The target is a DUF5615 domain-containing protein from Archaea.

Target sequence: MEERFLLDENVPVSIIEFLRRKGFQARRVTEAAGRGVSNGHVVDLAARSGEVILTLDSDFLIPRFNQTTKVIVVDVHPRTPPVVTQLLERYLEDCLSLLKTTKVVRVTKTGPILAENQ

Starting antibody Fv, numbered sequentially along each chain: VH: QVQLLESGGKLVKPGGSLRLSCAASGFTFSDSDMIWIRQAPGKGLEWISYIFAEGGSTIYADSLMGRFTISRDNAKNSLYLQMNSLRTEDTAVYYCARRAVSVTLSDYSFSIKNHWGQGTLVTVSS VL: DIVMTQSPLSLPVTPGEPASISCRSSQSLLLSNGINYLEWYLQKPGQSPQLLIYLASNRASGVPDRFSGSGSGTDFTLKISRVEAEDAGVYYCMQRFDVPFTFGGGTKVEIK

Co-folded model of the target and the binder:
């Protein structure tokens, strides 16, 4: 378990605890840089630290934002902690396997999909 | 059979509003990203907006932001485009399109599903 | 905005002969993962567009292998190895690297 996660502001706080129980290092953007940080600043922060970004923000699906960092975009509704946690419990390992060969993975209720950019 | 059917295109005056609909059938609508594209008469294609599947997140062309709103109703298998403050340069055939990426988890191979409707004509003229 | 420039604007082709269409972008479409975010579409007369090629070189499902895409960075080419009558129409390249996603101006392929 070598990956480290940077959680975007819109990710439920309980997801940090879920990731840590799975043996990953995880922190929030708000802990690292405060509130209201732009997507560009999130990318810059993750690039410096070598972290994988975990987010609900679809703007990360645009290839320009993925030049330097790996991103998991959780595409689910509703975006409640139980739904997001269940999705990651089921598919996080597959997402990490895909990230070995791509920068961006989108995960939905039916499984991980490559973003439009791969 | 995959079908996308746009409706709601008509003649409207500048400054007016219009709502376009796209009825989808033949696929799991809630698993597909949806797109609006337009084509002015005798011109090329212009991307308008993108709405993602389950979460419903949206992306717009900057020049149209604030005037156009994409939305979806997954229970009704329907995509919508609300157009406000219409201008003559908005005259075009408006297409809805499906875009979905499938991943086979056994080998992580993927394919893209892309289907377009027939389009609906919006004319903005005084 | 990323500007997409196609050439030629019009391409008359004899059936059975090859065709080649050029697309140039105002900035690189190549991401650090080695992937080019360029697509090709065909709009046949009286029809809506259809996807031919994605990620610069991958054929969409059901697209005949006479269609091939190549290129990288800012310069891309669509080739048809042996043009058939049903290939007539307007070909568009499109970038999906950055918003707004933009199309080229089109290349009209006509069968002589």
């Amino acid at each position: 378990m070598e990956e480290r996660f940077l959680l975007d502001e819109n990710v439920p706080v309980s997801i940090i605890e879920f990731l840590r129980r799975k043996g990953f290092q995880a922190r929030r953007v708000t802990e690292a840089a405060g509130r209201g940080v732009s997507n560009g600043h999130v990318v810059d922060l993750a690039a410096r630290s070598g972290e994988v970004i975990l987010t609900l923000d679809s703007d990360f699906l645009i290839p320009r934002f993925n030049q330097t960092t790996k991103v998991i975009v959780v595409d689910v509704h509703p975006r409640t902690p139980p739904v997001v946690t269940q999705l990651l419990e089921r598919y996080l390992e597959d997402c990490l396997s895909l990230l070995k060969t791509t920068k961006v993975v989108r995960v939905t209720k039916t499984g991980p999909i490559l973003a439009e950019n791969q | 059979q995959v079908q996308l059917l746009e409706s709601g295109g008509k003649l409207v005056k500048p400054g007016g509003s219009l709502r376009l609909s796209c009825a989808a059938s033949g696929f799991t609508f809630s698993d597909s990203d949806m797109i609006w594209i337009r084509q002015a008469p005798g011109k090329g294609l212009e991307w308008i907006s993108y709405i993602f599947a389950e979460g419903g997140s949206t992306i717009y062309a900057d020049s149209l932001m604030g005037r156009f709103t994409i939305s979806r109703d997954n229970a009704k298998n329907s995509l919508y485009l609300q157009m406000n403050s219409l201008r003559t340069e908005d005259t075009a055939v408006y297409y809805c399109a499906r875009r979905a990426v499938s991943v086979t988890l056994s080998d992580y191979s993927f394919s893209i599903k892309n289907h377009w409707g027939q389009g609906t004509l919006v004319t903005v003229s005084s | 905005d990323i500007v997409m420039t196609q050439s030629p604007l019009s391409l008359p082709v004899t059936p059975g002969e090859p065709a080649s269409i050029s697309c140039r972008s105002s900035q690189s479409l190549l991401l650090s993962n080695g992937i080019n975010y360029l697509e090709w579409y065909l709009q046949k007369p009286g029809q809506s567009p259809q996807l031919l090629i994605y990620l610069a070189s991958n054929r969409a499902s059901g697209v005949p292998d006479r269609f091939s895409g190549s290129g990288s960075g800012t310069d891309f080419t669509l080739k048809i190895s042996r043009v058939e009558a049903e290939d007539a129409g307007v070909y568009y390249c499109m970038q999906r690297f950055d918003v707004p996603f933009t199309f080229g101006g089109g290349t009209k392929v006509e069968i002589k």

Every structure and outcome here was predicted by a model, and none was measured.

The first step was heavy Y108E + light D98I. Heavy Tyr108 lay against the target's Ser97 and Leu98, and light Asp98 formed a salt bridge with target Arg64. In the model, the pair rendered the binder less sticky toward the target, so the starting sequence remained the working design. The variant could not be placed reliably, but either a lost charge pair or a carboxylate beside a leucine could have been costly.

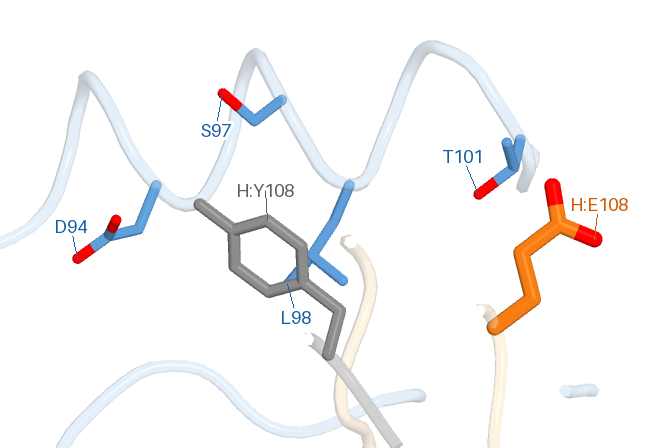
Heavy Y108E laid onto the earlier pose near target Ser97 and Leu98, with the old side chain gray, the new one orange and target residues blue. Only one of the repeated predictions is pictured each time, with dashes for its possible hydrogen bonds; the description keeps to bonds found in a majority of the models.

Next came light F97L in CDR-L3, where the phenylalanine rested on target Arg64 and shared a backbone hydrogen bond with it. The prediction left the binder holding the target less tightly, and the replacement was dropped. No dependable pose emerged, though a flat ring plausibly lies along an arginine better than a branched leucine does.

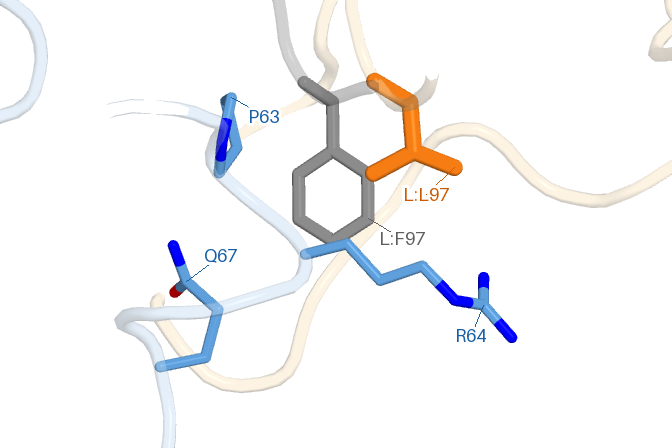
Light F97L beside target Pro63, Arg64 and Gln67.

Heavy A53H + heavy Y108Q changed an alanine that grazed the target's Asp75 and Arg106, and the tyrosine on its Ser97 and Leu98. Once these were introduced, the modelled binder was neither appreciably tighter nor weaker, and the working design stood. Heavy His53 hydrogen-bonded to target Arg106 and touched Thr108, while heavy Gln108 kept only target Leu98. A gain may have offset a loss, or neither mattered much.

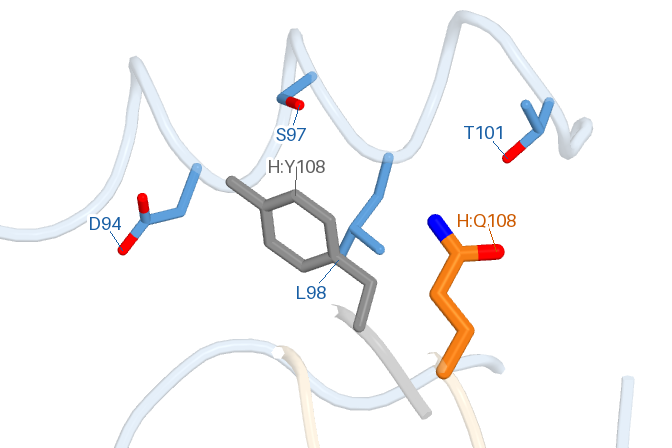
Heavy Y108Q beside target Ser97 and Leu98.

Heavy L105Y + light D98Y put tyrosines in place of a leucine that brushed target Asp94 and Pro112 and the aspartate paired with target Arg64. This rendered the binder less sticky in the prediction, and neither was kept. The pose was too uncertain to read. As with isoleucine at light 98, the missing negative charge was a suspect, though again a second replacement came with it.

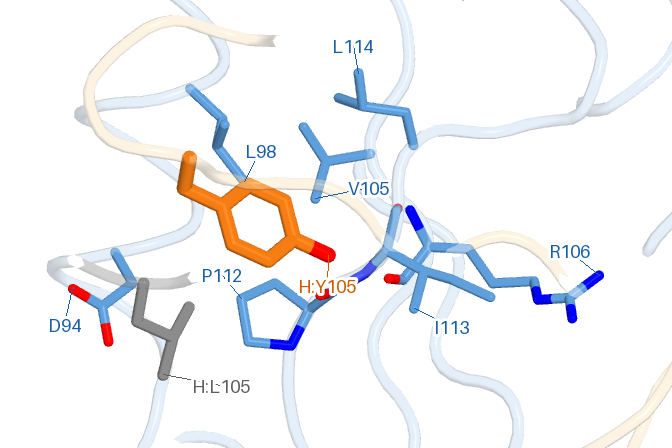
Heavy L105Y laid onto the earlier pose near target Asp94, Leu98 and Pro112.

In heavy G55T + heavy V101R, the original glycine had hydrogen-bonded through its backbone to target Asp75, and the valine had skimmed target Ile113, Leu114 and Glu116. The pair was predicted to leave the binder binding less tightly and was set aside. There was no trustworthy structure, but both replacements added bulk near the target, so crowding at either site was possible.

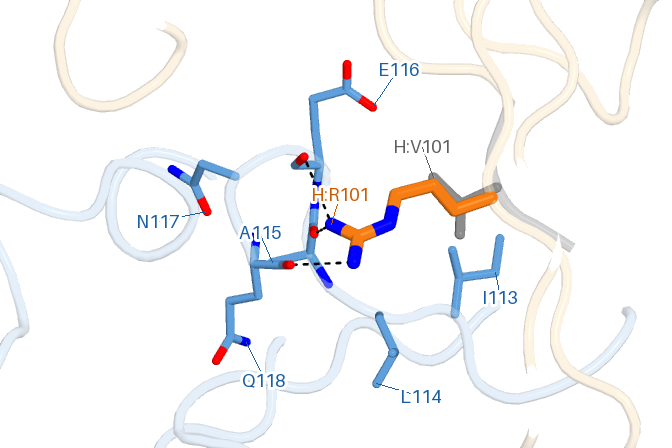
Heavy V101R near target Ile113, Leu114 and Glu116.

Heavy G55S + light L31I changed that same glycine and a CDR-L1 leucine resting on target Gln67. With these introduced, the design became a tighter binder in the model, and both entered the working design. Heavy Ser55 hydrogen-bonded to target Asp75 and fitted against it and Val76. Light Ile31 stayed on target Gln67, light Ser32 and Asn33 reached target Lys103, and heavy Ser57 gained a hydrogen bond to target Ser58. A small hydroxyl suits a carboxylate, and serine lacks threonine's extra methyl, but the step did not separate the two replacements.

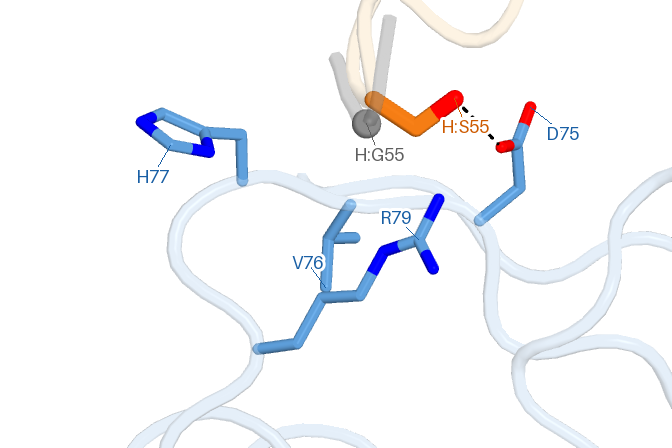
Heavy G55S with target Asp75, Val76, His77 and Arg79.

Light V99P replaced a CDR-L3 valine that leaned on target Ile62. It rendered the modelled binder less sticky, so valine stayed. The proline still met Ile62, but light Ile31 lost target Gln67 and light Ser32 lost its bond to target Lys103, while CDR-H2 both gained and lost contacts. Proline's constrained backbone may have shifted how the whole Fv sat.

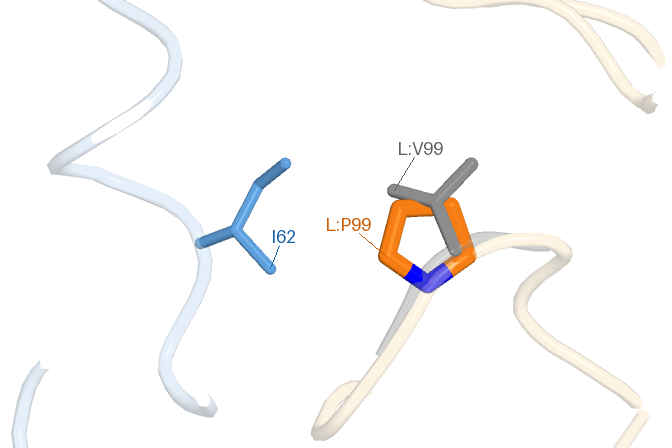
Light V99P beside target Ile62.

Heavy F52I + heavy S57T fell within CDR-H2. The phenylalanine covered target Ser58, Leu61 and Arg106, and the serine hydrogen-bonded to target Ser58 and Arg79. Predicted binding was less tight, and the pair was discarded. Heavy Ile52 scarcely reached the ring's partners, and heavy Thr57 touched target Ser58 but made neither hydrogen bond. Isoleucine was probably too short to span this patch, and the lost bonds may have added to the cost.

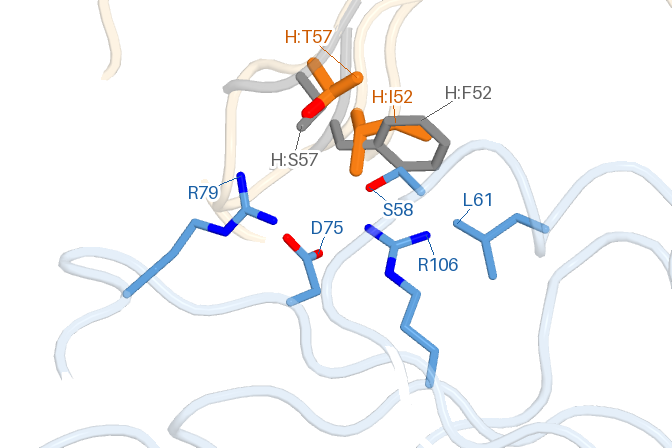
Heavy F52I + heavy S57T with target Ser58, Leu61, Arg79 and Arg106.

Heavy F52I + heavy F110I removed that ring again, along with one in CDR-H3 that lay on target Leu114, Asn117 and Gln118. Once both were in, the design became a weaker predicted binder and was not kept. Heavy Ile52 again made only glancing contact, and heavy Ile110 retained just target Leu114. Hydrophobicity alone apparently could not stand in for the reach of a ring at one or both sites.

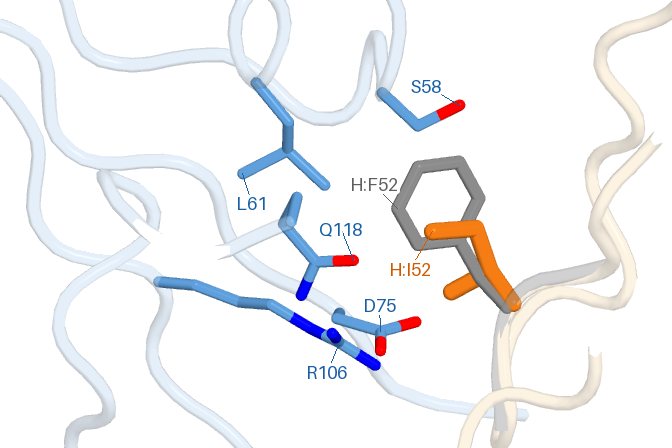
Heavy F52I with target Ser58, Leu61 and Arg106.

Heavy F52S + light F97Y followed. The heavy-chain ring sat on target Ser58, Leu61 and Arg106, and the light-chain ring now on target Pro63, Arg64 and Gln67. The computed binder came out less sticky, and both phenylalanines stayed. Heavy Ser52 lost the ring's packing. Light Tyr97 gained a hydrogen bond to target Gln67 but gave up Pro63 and the backbone bond to Arg64. The new polar contact seemingly could not repay those losses.

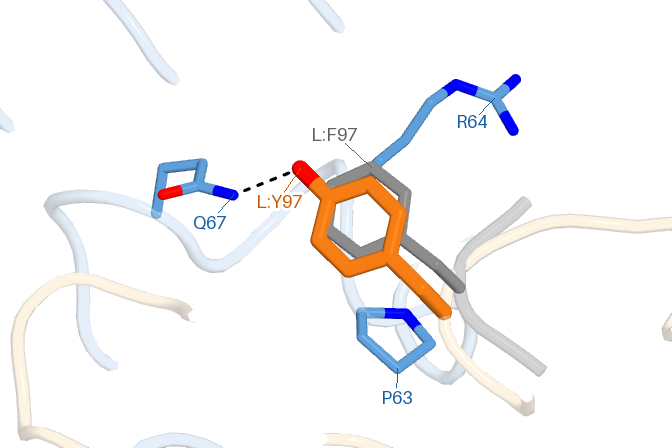
Light F97Y beside target Pro63, Arg64 and Gln67.

Heavy F52W + light S57A enlarged the same heavy-chain ring and trimmed a CDR-L2 serine that had no lasting target contact. The prediction left the binder binding about as tightly, and the working design was unchanged. Heavy Trp52 covered target Ser58 and Leu61, though not Arg106, and light Ala57 stayed clear. Set beside isoleucine and serine, this suggested that heavy 52 calls for a broad aromatic face.

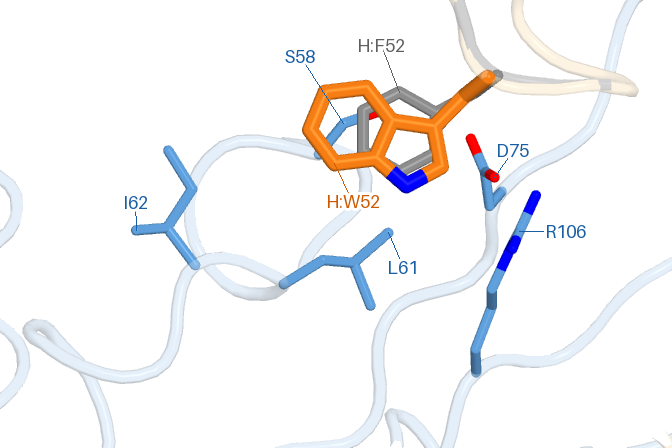
Heavy F52W with target Ser58, Leu61 and Arg106.

Heavy F110L + light D98N changed the ring on target Leu114, Asn117 and Gln118 and the aspartate bridging to target Arg64. With these in place, the modelled binder became weaker, and the pair was dropped. Heavy Leu110 only grazed target Leu114, and light Asn98 lay against target Arg64 without a salt bridge. Asparagine keeps the shape but not the charge, which again pointed to the ion pair, although the lost ring could equally have been responsible.

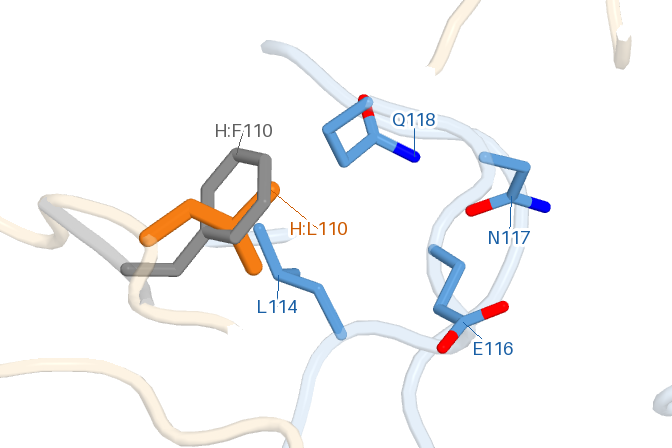
Heavy F110L near target Leu114, Asn117 and Gln118.

Heavy V101G removed the CDR-H3 side chain that skimmed target Ile113, Leu114 and Glu116. In the model it rendered the binder stickier toward the target, and it joined the working design. The glycine merely brushed Ile113, so the contacts did not explain the gain. Less bulk or a freer backbone may have let the loop settle, which would also fit the earlier result with arginine.

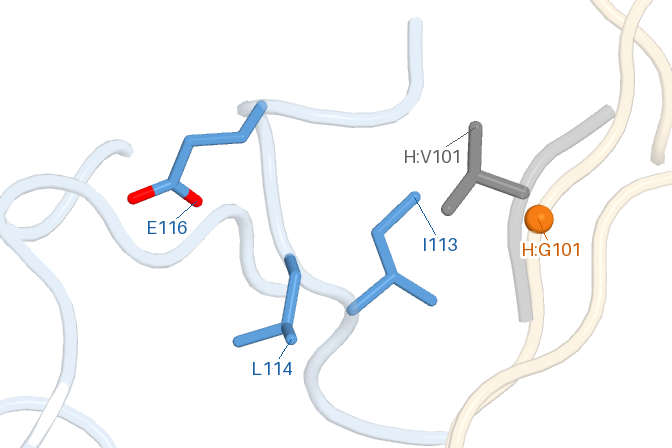
Heavy V101G near target Ile113, Leu114 and Glu116.

Light V99H replaced the valine on target Ile62. It was predicted to leave the binder binding far less tightly and was rejected. The histidine found no stable contact with the target. A larger, polar ring probably made a poor partner for isoleucine, where valine had offered a compact nonpolar surface without proline's backbone restraint.

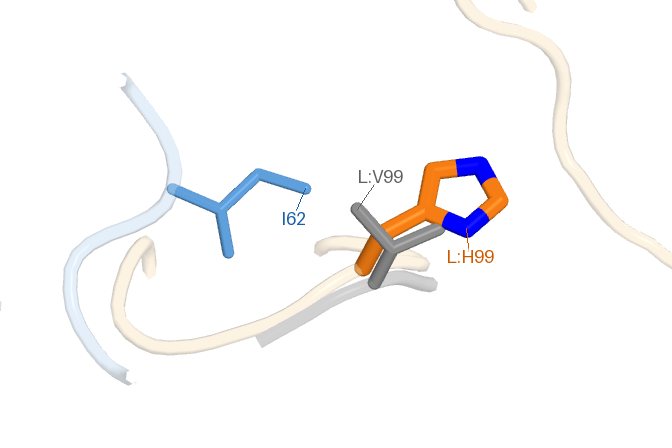
Light V99H beside target Ile62.

Heavy E54G + heavy V103S changed a glutamate lying against target Asp75, Val76 and Lys109 and a valine against target Leu98, Pro112 and Ile113. Once they were introduced, the design became a tighter predicted binder, and both were carried forward. The backbone of heavy Gly54 hydrogen-bonded to target Asp75 and to the backbone of His77. Heavy Ser103 met target Leu114, and heavy Leu105 took over target Leu98. Heavy Ser55 replaced heavy Ser57 in bonding to target Ser58, while heavy Arg99 lost its bonds to the target's tail. Removing a carboxylate beside target Asp75 may have eased repulsion and let the main chain approach, though neither replacement was tested alone.

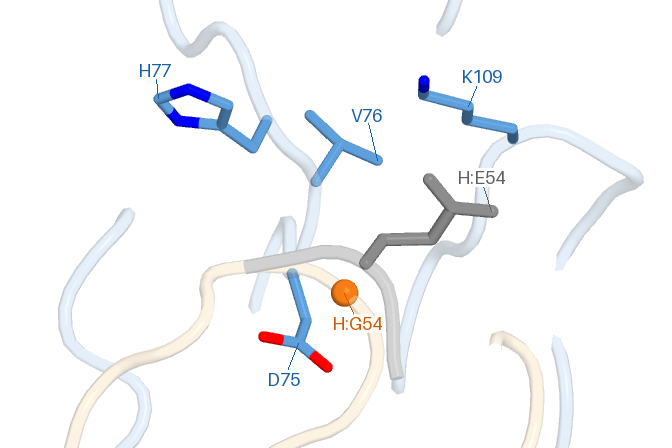
Heavy E54G with target Asp75, Val76, His77 and Lys109.

Heavy F110M + light L30I replaced a ring that by now rested on target Glu116 and a leucine at the fringe of target Gln67. The pair rendered the modelled binder no more or less sticky to any clear degree, and was not adopted. Heavy Met110 stretched along target Leu114, Ala115 and Glu116, while light Ile30 remained peripheral. Methionine's length may have preserved a reach that leucine and isoleucine lacked.

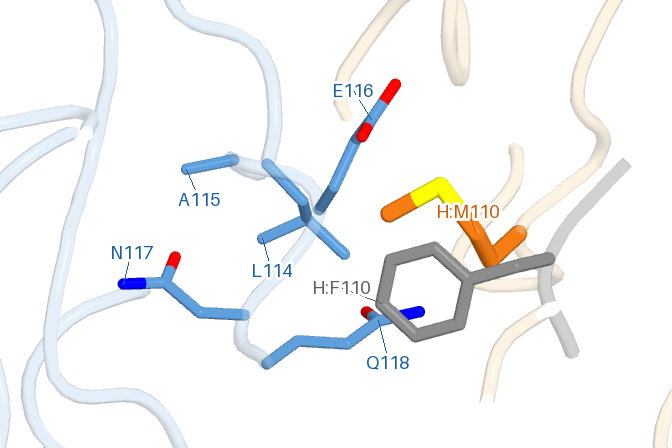
Heavy F110M along target Leu114, Ala115 and Glu116.

The best design overall carried heavy E54G + G55S + V101G + V103S and light L31I. It was predicted to bind far better than the start, with moderate confidence in the modelled interface.

Final sequence: VH: QVQLLESGGKLVKPGGSLRLSCAASGFTFSDSDMIWIRQAPGKGLEWISYIFAGSGSTIYADSLMGRFTISRDNAKNSLYLQMNSLRTEDTAVYYCARRAGSSTLSDYSFSIKNHWGQGTLVTVSS VL: DIVMTQSPLSLPVTPGEPASISCRSSQSLLISNGINYLEWYLQKPGQSPQLLIYLASNRASGVPDRFSGSGSGTDFTLKISRVEAEDAGVYYCMQRFDVPFTFGGGTKVEIK

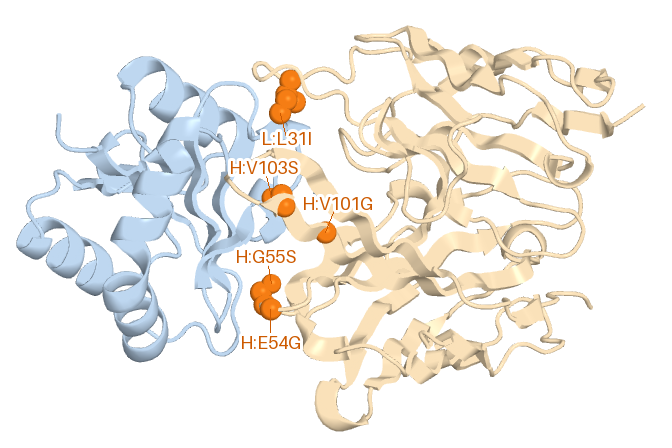
The whole final complex, with the target pale blue, the binder pale orange and side chains that differ from the start as orange spheres.

Against this target, the predictions favor a CDR-H2 with an aromatic ring at heavy 52 over target Ser58 and Leu61, followed by small residues, glycine at heavy 54 and serine at heavy 55, that hydrogen-bond around target Asp75 and His77. Nearby, heavy Asp33 bridged to target Arg106 despite lying close to Asp75, but it was never varied. In CDR-H3 they favor glycine at heavy 101, the only gain traced to a single replacement, with heavy Ser103 on target Leu114, heavy Leu105 on target Leu98, and phenylalanine or methionine at heavy 110.

On the light chain, they favor leaving CDR-L3 as it began: phenylalanine at light 97 over target Pro63, Arg64 and Gln67, aspartate at light 98 for target Arg64, and valine at light 99 for target Ile62. Light Ile31 and Ser32 completed that side at target Gln67. The clearest things to avoid are histidine or proline at light 99 and leucine at light 97. On the less direct evidence of paired replacements, the predictions also disfavor an uncharged light 98, a non-aromatic heavy 52, branched aliphatics at heavy 110, and threonine at heavy 55 together with arginine at heavy 101.